# A helical minibinder against a DUF2190 family protein

Our starting design is a 93-residue minibinder that lays its first two helices across the strands and neighbouring loops of a DUF2190 family protein.

Here is the target: MAKNYVSTGSQHTFVAPAGGVTSGKPVKIGALTVVPLESAAAGEEFSGALGGVWLLPCDTALTLGAAVKWDGAKLVADTTKDADDFGKLLSGGASGYAEALIVQ

And here is the starting binder: SEEGKARYEKRVARFEKLLPMLMRFYKRQFKRQGVSPQMMRLMHSMFENMEDHFIKNLSPEELEELKRQVGVEGFKREMMERFREEMRKMMAQ

Every structure and binding effect we discuss is a computed prediction, with no laboratory measurement behind it.

On binder helix 1, L18, M21 and F25 cover a patch formed by target W54, L55, S95 and Y97, while R28 pairs with target E99. On helix 2, L42, M46 and M50 join that patch, S45 and N49 meet the target loop around S23, and H53 rests on target P57.

## Q33H and R84E

Our first candidate changes Q33 on helix 1 and R84 on helix 4, neither in steady contact with the target. The change seems to hurt predicted binding badly, and no reliable pose emerges. The contacts don't explain why.

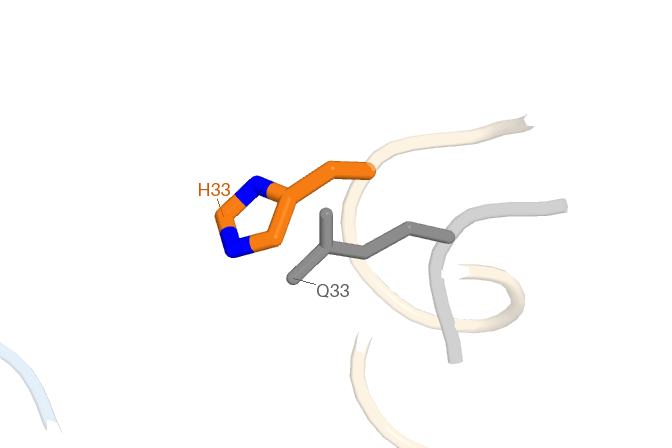
Binder mutation Q33H, with the old side chain gray and the new one orange; target residues, blue in close-ups, are too distant to appear. Throughout, dashed lines are the polar contacts of just the one model drawn; the discussion ignores those that don't recur across predictions.

## L18V and H53N

Binder L18 lies against target S95 and Y97, and binder H53 against target P57. In the L18V, H53N variant, the modelled hold on the target is far weaker. The binder's position becomes uncertain, perhaps because the smaller side chains no longer reach their partners.

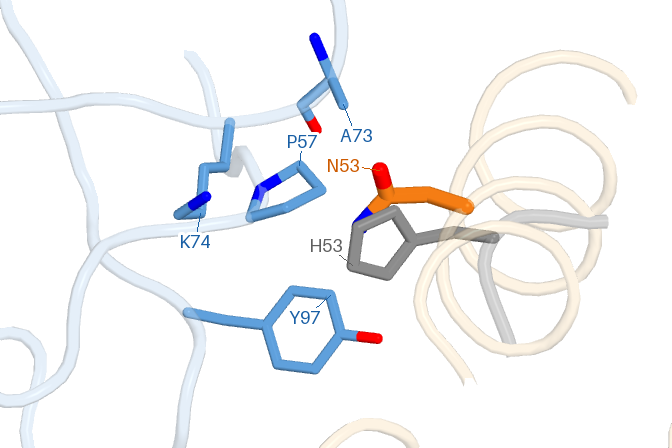
Binder H53N with target P57, A73, K74 and Y97.

## L22Q and S45F

Binder L22 just grazes target L55, and binder S45 sits against target S23. The thing to know about L22Q with S45F is that it greatly weakens the predicted interaction. We get no dependable pose. A polar group beside leucine could be responsible, as could a bulky ring against the loop.

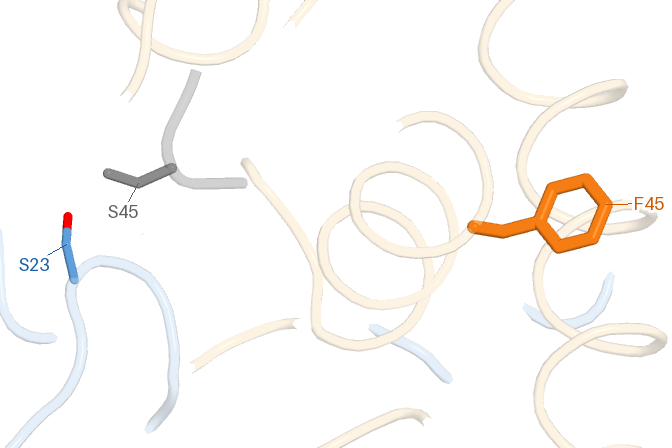
Binder S45F, laid onto the earlier design's pose, beside target S23.

## L22M

Now binder L22, at the fringe of target L55, changes alone. The L22M variant performs far worse in the computation than the current lead, with no settled placement. Methionine is hydrophobic too, so leucine's particular shape may matter.

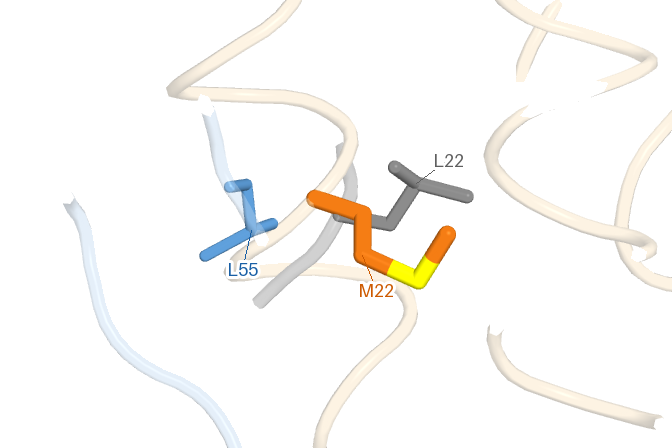
Binder L22M next to target L55.

## R28N and N49Q

Binder R28 forms the salt bridge to target E99, while binder N49 hydrogen-bonds to the backbone of target S23 and leans on K25. With R28N and N49Q, predicted affinity falls steeply. No trustworthy pose remains. Asparagine cannot supply the charge, and the longer glutamine may misplace its amide.

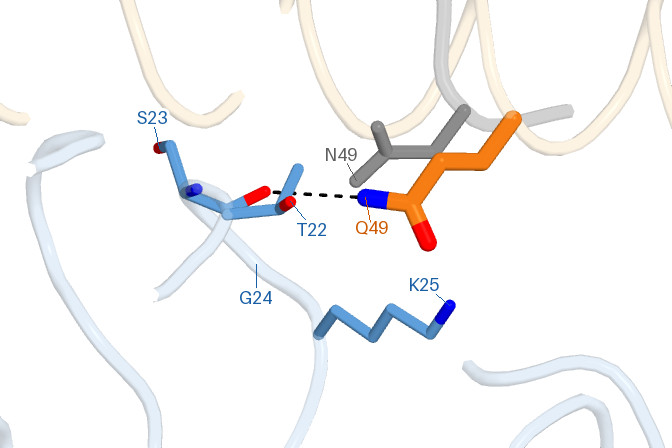
Binder N49Q beside the target loop from T22 to K25.

## L22F and N49H

This candidate puts rings at binder L22, near target L55, and binder N49, partner of target S23 and K25. Under these mutations, computed binding is much worse, and the pose is uncertain. Either ring might be too bulky for its site.

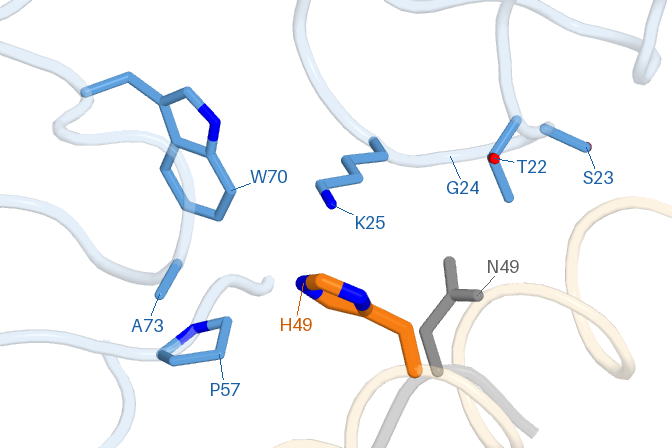
Binder N49H with target T22 to K25, P57, W70 and A73.

## L18E and L22I

We return to binder L18, against target S95 and Y97, and binder L22, skimming target L55. The L18E, L22I change seems to do great harm to predicted binding. No clear pose appears. Charge may suit this largely hydrophobic patch poorly, though isoleucine's different branching could also matter.

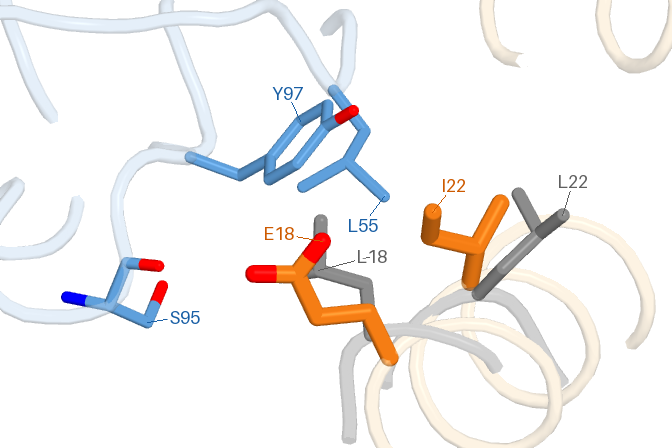
Binder L18E and L22I with target L55, S95 and Y97.

## M50F and H53I

On helix 2, M50 touches target Y97 and H53 touches target P57. In the M50F, H53I variant, the binder's expected hold is far weaker, and it cannot be placed reliably. Hydrophobicity apparently isn't enough here without the shape to match.

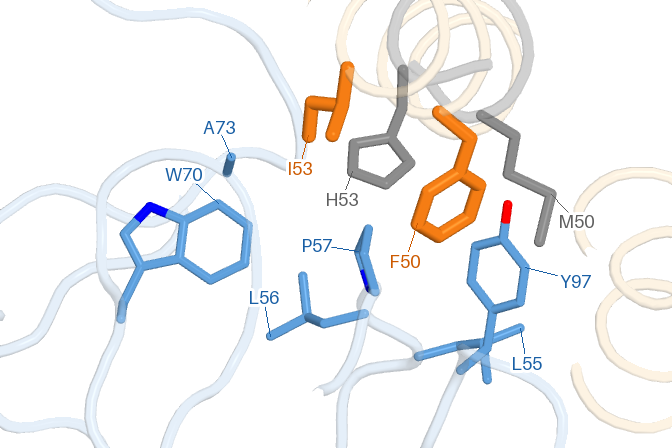
Binder M50F and H53I amid target residues including L55, P57 and Y97.

## V35P

V35 sits in a binder loop and makes no lasting contact with the target. The thing to know about V35P is that it strengthens the predicted interaction, so it becomes the current lead.

Proline stays off the target too, but the interface shifts. Binder M21 gains target Y97, binder L22 settles onto target L55, and binder S45 hydrogen-bonds to the target's S23 backbone. Meanwhile, binder F25 loses target E99, and binder M46 loses target L55. Proline restricts the backbone, so it may steady the loop between the two binding helices.

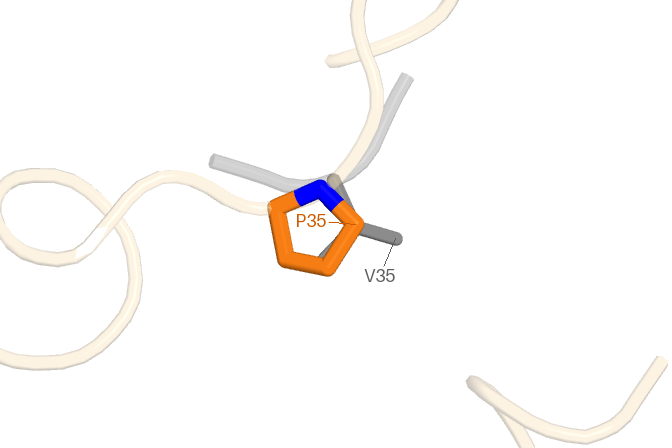
Binder V35P, with no target residue near enough to draw.

## E3S and F25Y

On helix 1, E3 has no steady target partner, while F25 lies on target W54 and L55. The E3S, F25Y variant is predicted to outperform the current lead, and both mutations carry forward.

Binder Y25 keeps those partners, adds packing against target V53 and E99, and hydrogen-bonds to the V53 backbone. Binder S3 makes no steady contact, and the recent gains at binder M21 and S45 disappear. Tyrosine's hydroxyl is the likelier explanation, though we never see it alone.

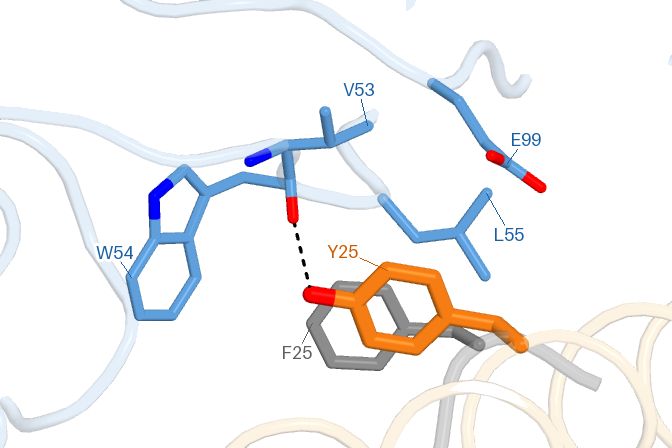
Binder F25Y with target V53, W54, L55 and E99.

## M91L

M91, on binder helix 4, lies outside the interface. With M91L, predicted affinity falls, and we keep the current lead. Leucine doesn't engage the target either, so contacts offer no explanation.

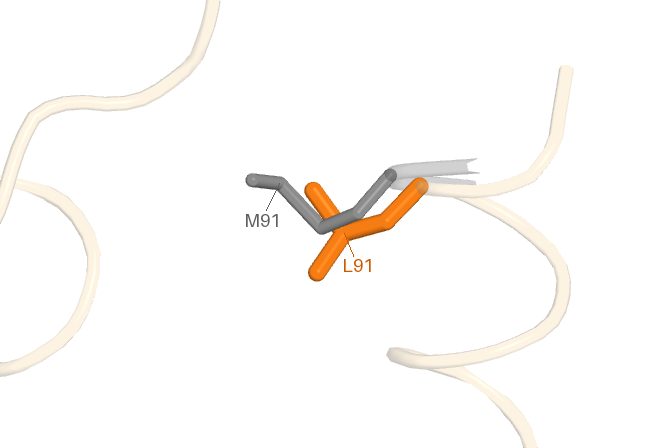
Binder M91L, with no target residue within drawing range.

## K27E and R82K

Neither K27 on helix 1 nor R82 on helix 4 consistently touches the target. Under K27E and R82K, modelled binding is far worse. The pose becomes unreliable. The charge reversal might disturb helix 1, but that is a guess.

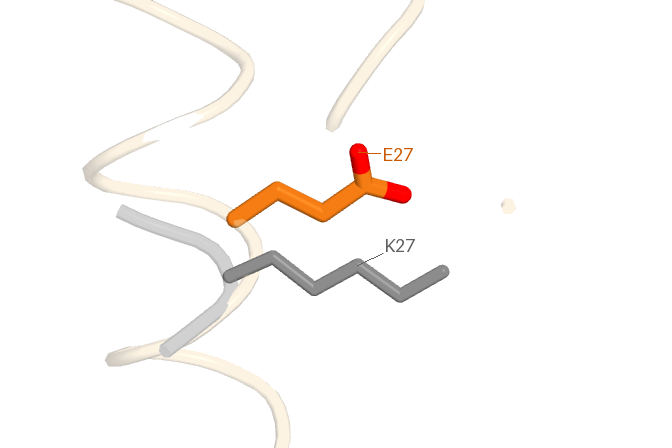
Binder K27E, too far from target residues for any to appear.

## Q33N

Binder Q33 still has no regular target contact. The Q33N change seems to do little to predicted binding, so the current lead stays. The shorter amide also finds no partner, which may be why it is tolerated.

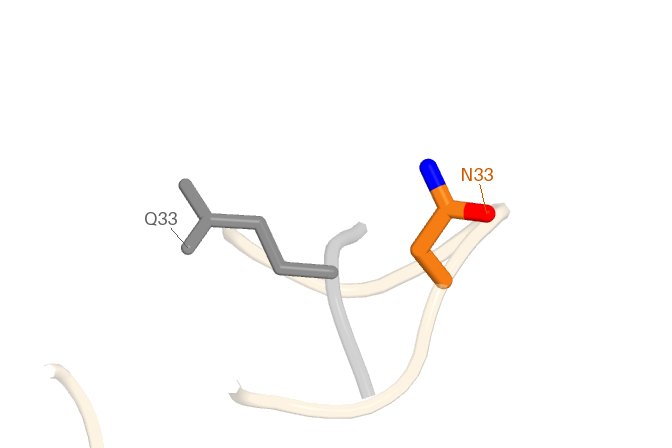
Binder Q33N, without nearby target residues.

## R11I and Y26T

R11 and Y26 both sit on helix 1 without steadily touching the target. In the R11I, Y26T variant, the binder's predicted hold is stronger, and this becomes the current lead.

Neither new residue engages the target, but binder M21 now rests on target S95 and Y97, and binder M46 regains target L55. One or both mutations may adjust how the helices sit.

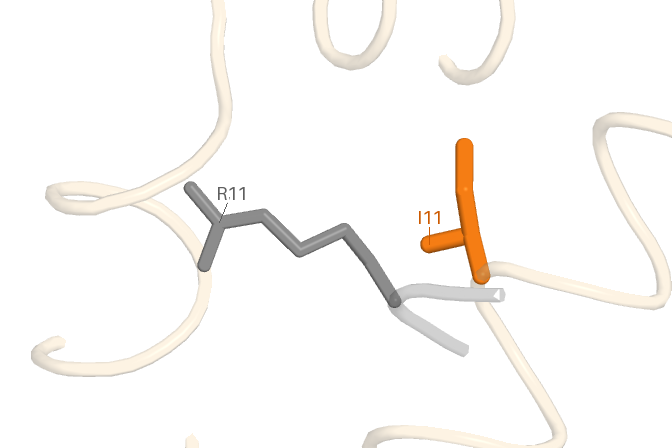
Binder R11I, with the old binder laid onto the new pose and no target residue nearby.

## E51V and M91L

Binder E51, on helix 2, and M91 both lack steady target contacts. The E51V, M91L variant performs about on par with the current lead in the computation, and isn't kept. Both positions stay off the target. Valine might offset the earlier cost of M91L, but the lead has also changed since then.

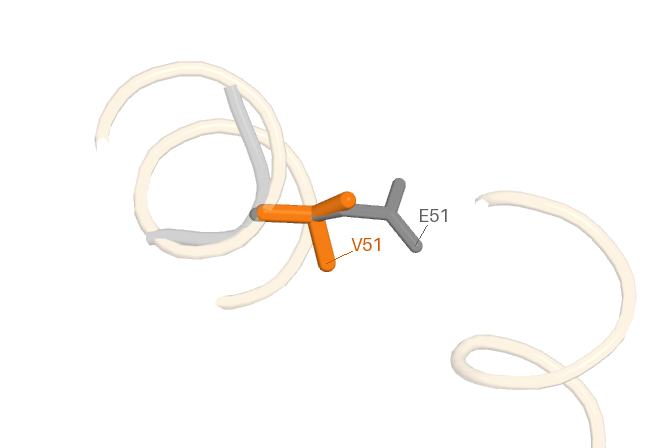
Binder E51V, with no target residue close by.

## R28W and M50R

Binder R28 pairs with target E99, and binder M50 lies against target Y97. The thing to know about R28W with M50R is that it sharply weakens the modelled interaction. No credible pose survives. Losing the salt bridge and putting charge into a packing site are both plausible causes.

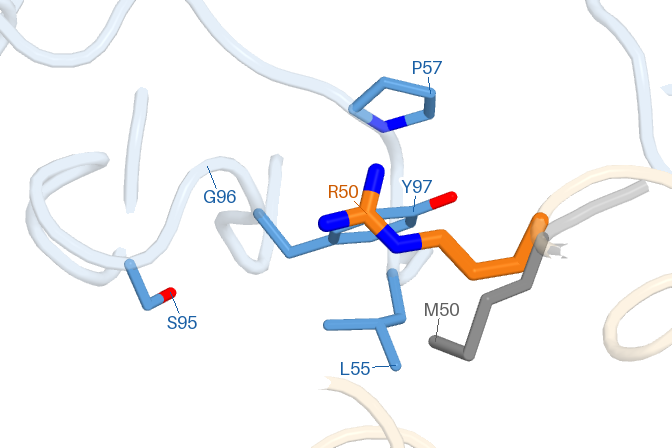
Binder M50R, laid onto the earlier design's pose, with target L55, P57, S95, G96 and Y97.

## M46L and N49Q

Binder M46 spans target W54 and L55, while binder N49 holds the target's S23 backbone and touches K25. With M46L and N49Q, expected affinity drops a long way.

Both residues trade those partners for target G24, leucine by packing and glutamine by a backbone hydrogen bond. Binder S45 bonds to the target's S23 backbone again, which apparently cannot make up for the lost contacts.

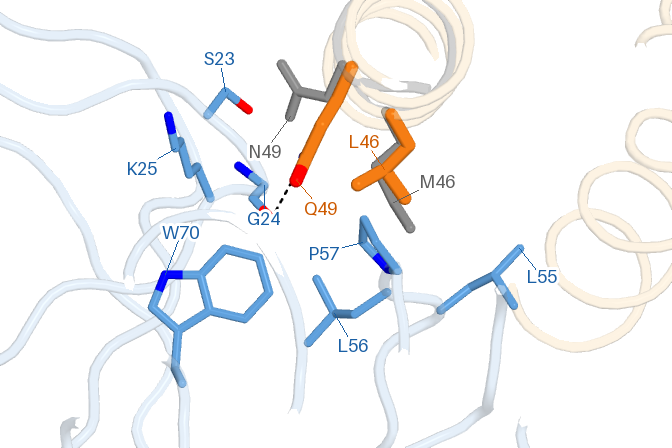
Binder N49Q and M46L with target residues including S23, G24, K25 and L55.

## L18Y and M46H

Binder L18 now touches target Y97, and binder M46 covers target W54 and L55. Under L18Y and M46H, predicted binding is worse. Tyrosine keeps target Y97, but histidine retains only target W54. Its rigid, polar ring may suit this patch less than flexible methionine, though tyrosine could share the blame.

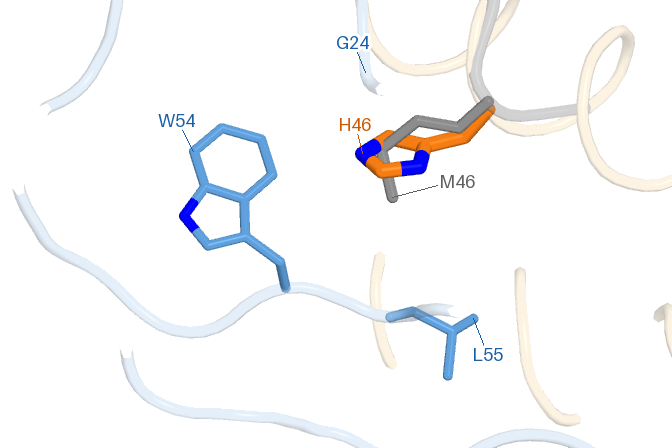
Binder M46H with target G24, W54 and L55.

## What this target wants

The best design carries E3S, R11I, F25Y, Y26T and V35P. Its interface is confidently modelled, and its predicted binding is far better than the start's.

Here is its sequence: SESGKARYEKIVARFEKLLPMLMRYTKRQFKRQGPSPQMMRLMHSMFENMEDHFIKNLSPEELEELKRQVGVEGFKREMMERFREEMRKMMAQ

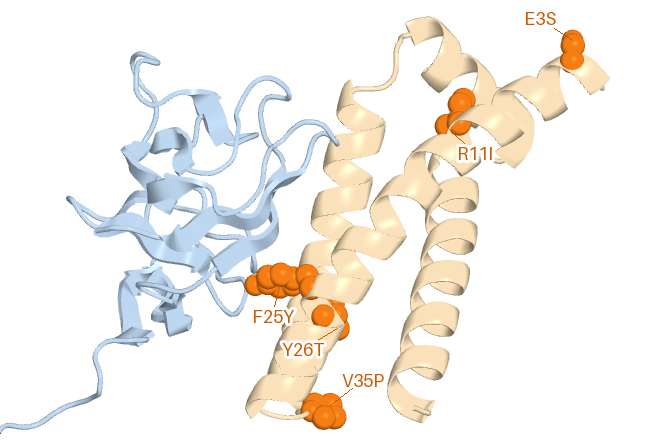
The final complex, target pale blue and binder pale orange, with side chains that differ from the start as orange spheres.

The predictions favor hydrophobic cover for target W54, L55 and Y97, supplied by binder leucines at 18, 22 and 42 and methionines at 21, 46 and 50. Around that patch they favor well-placed polar groups: binder Y25 for the target's V53 backbone, R28 for target E99, and N49 for the target's S23 backbone. Binder S45 and H53 complete the edge, and proline at 35 appears to help indirectly. Binder K56 sits near target K25, a possible repulsion that goes untested.

The predictions disfavor replacing binder L22, even with methionine. With less certainty, since these mutations come in pairs, they also argue against charge at binder 18 or 50, replacing M46 or H53, enlarging S45 or N49, losing the salt bridge, and assuming that charge reversals outside the interface are harmless.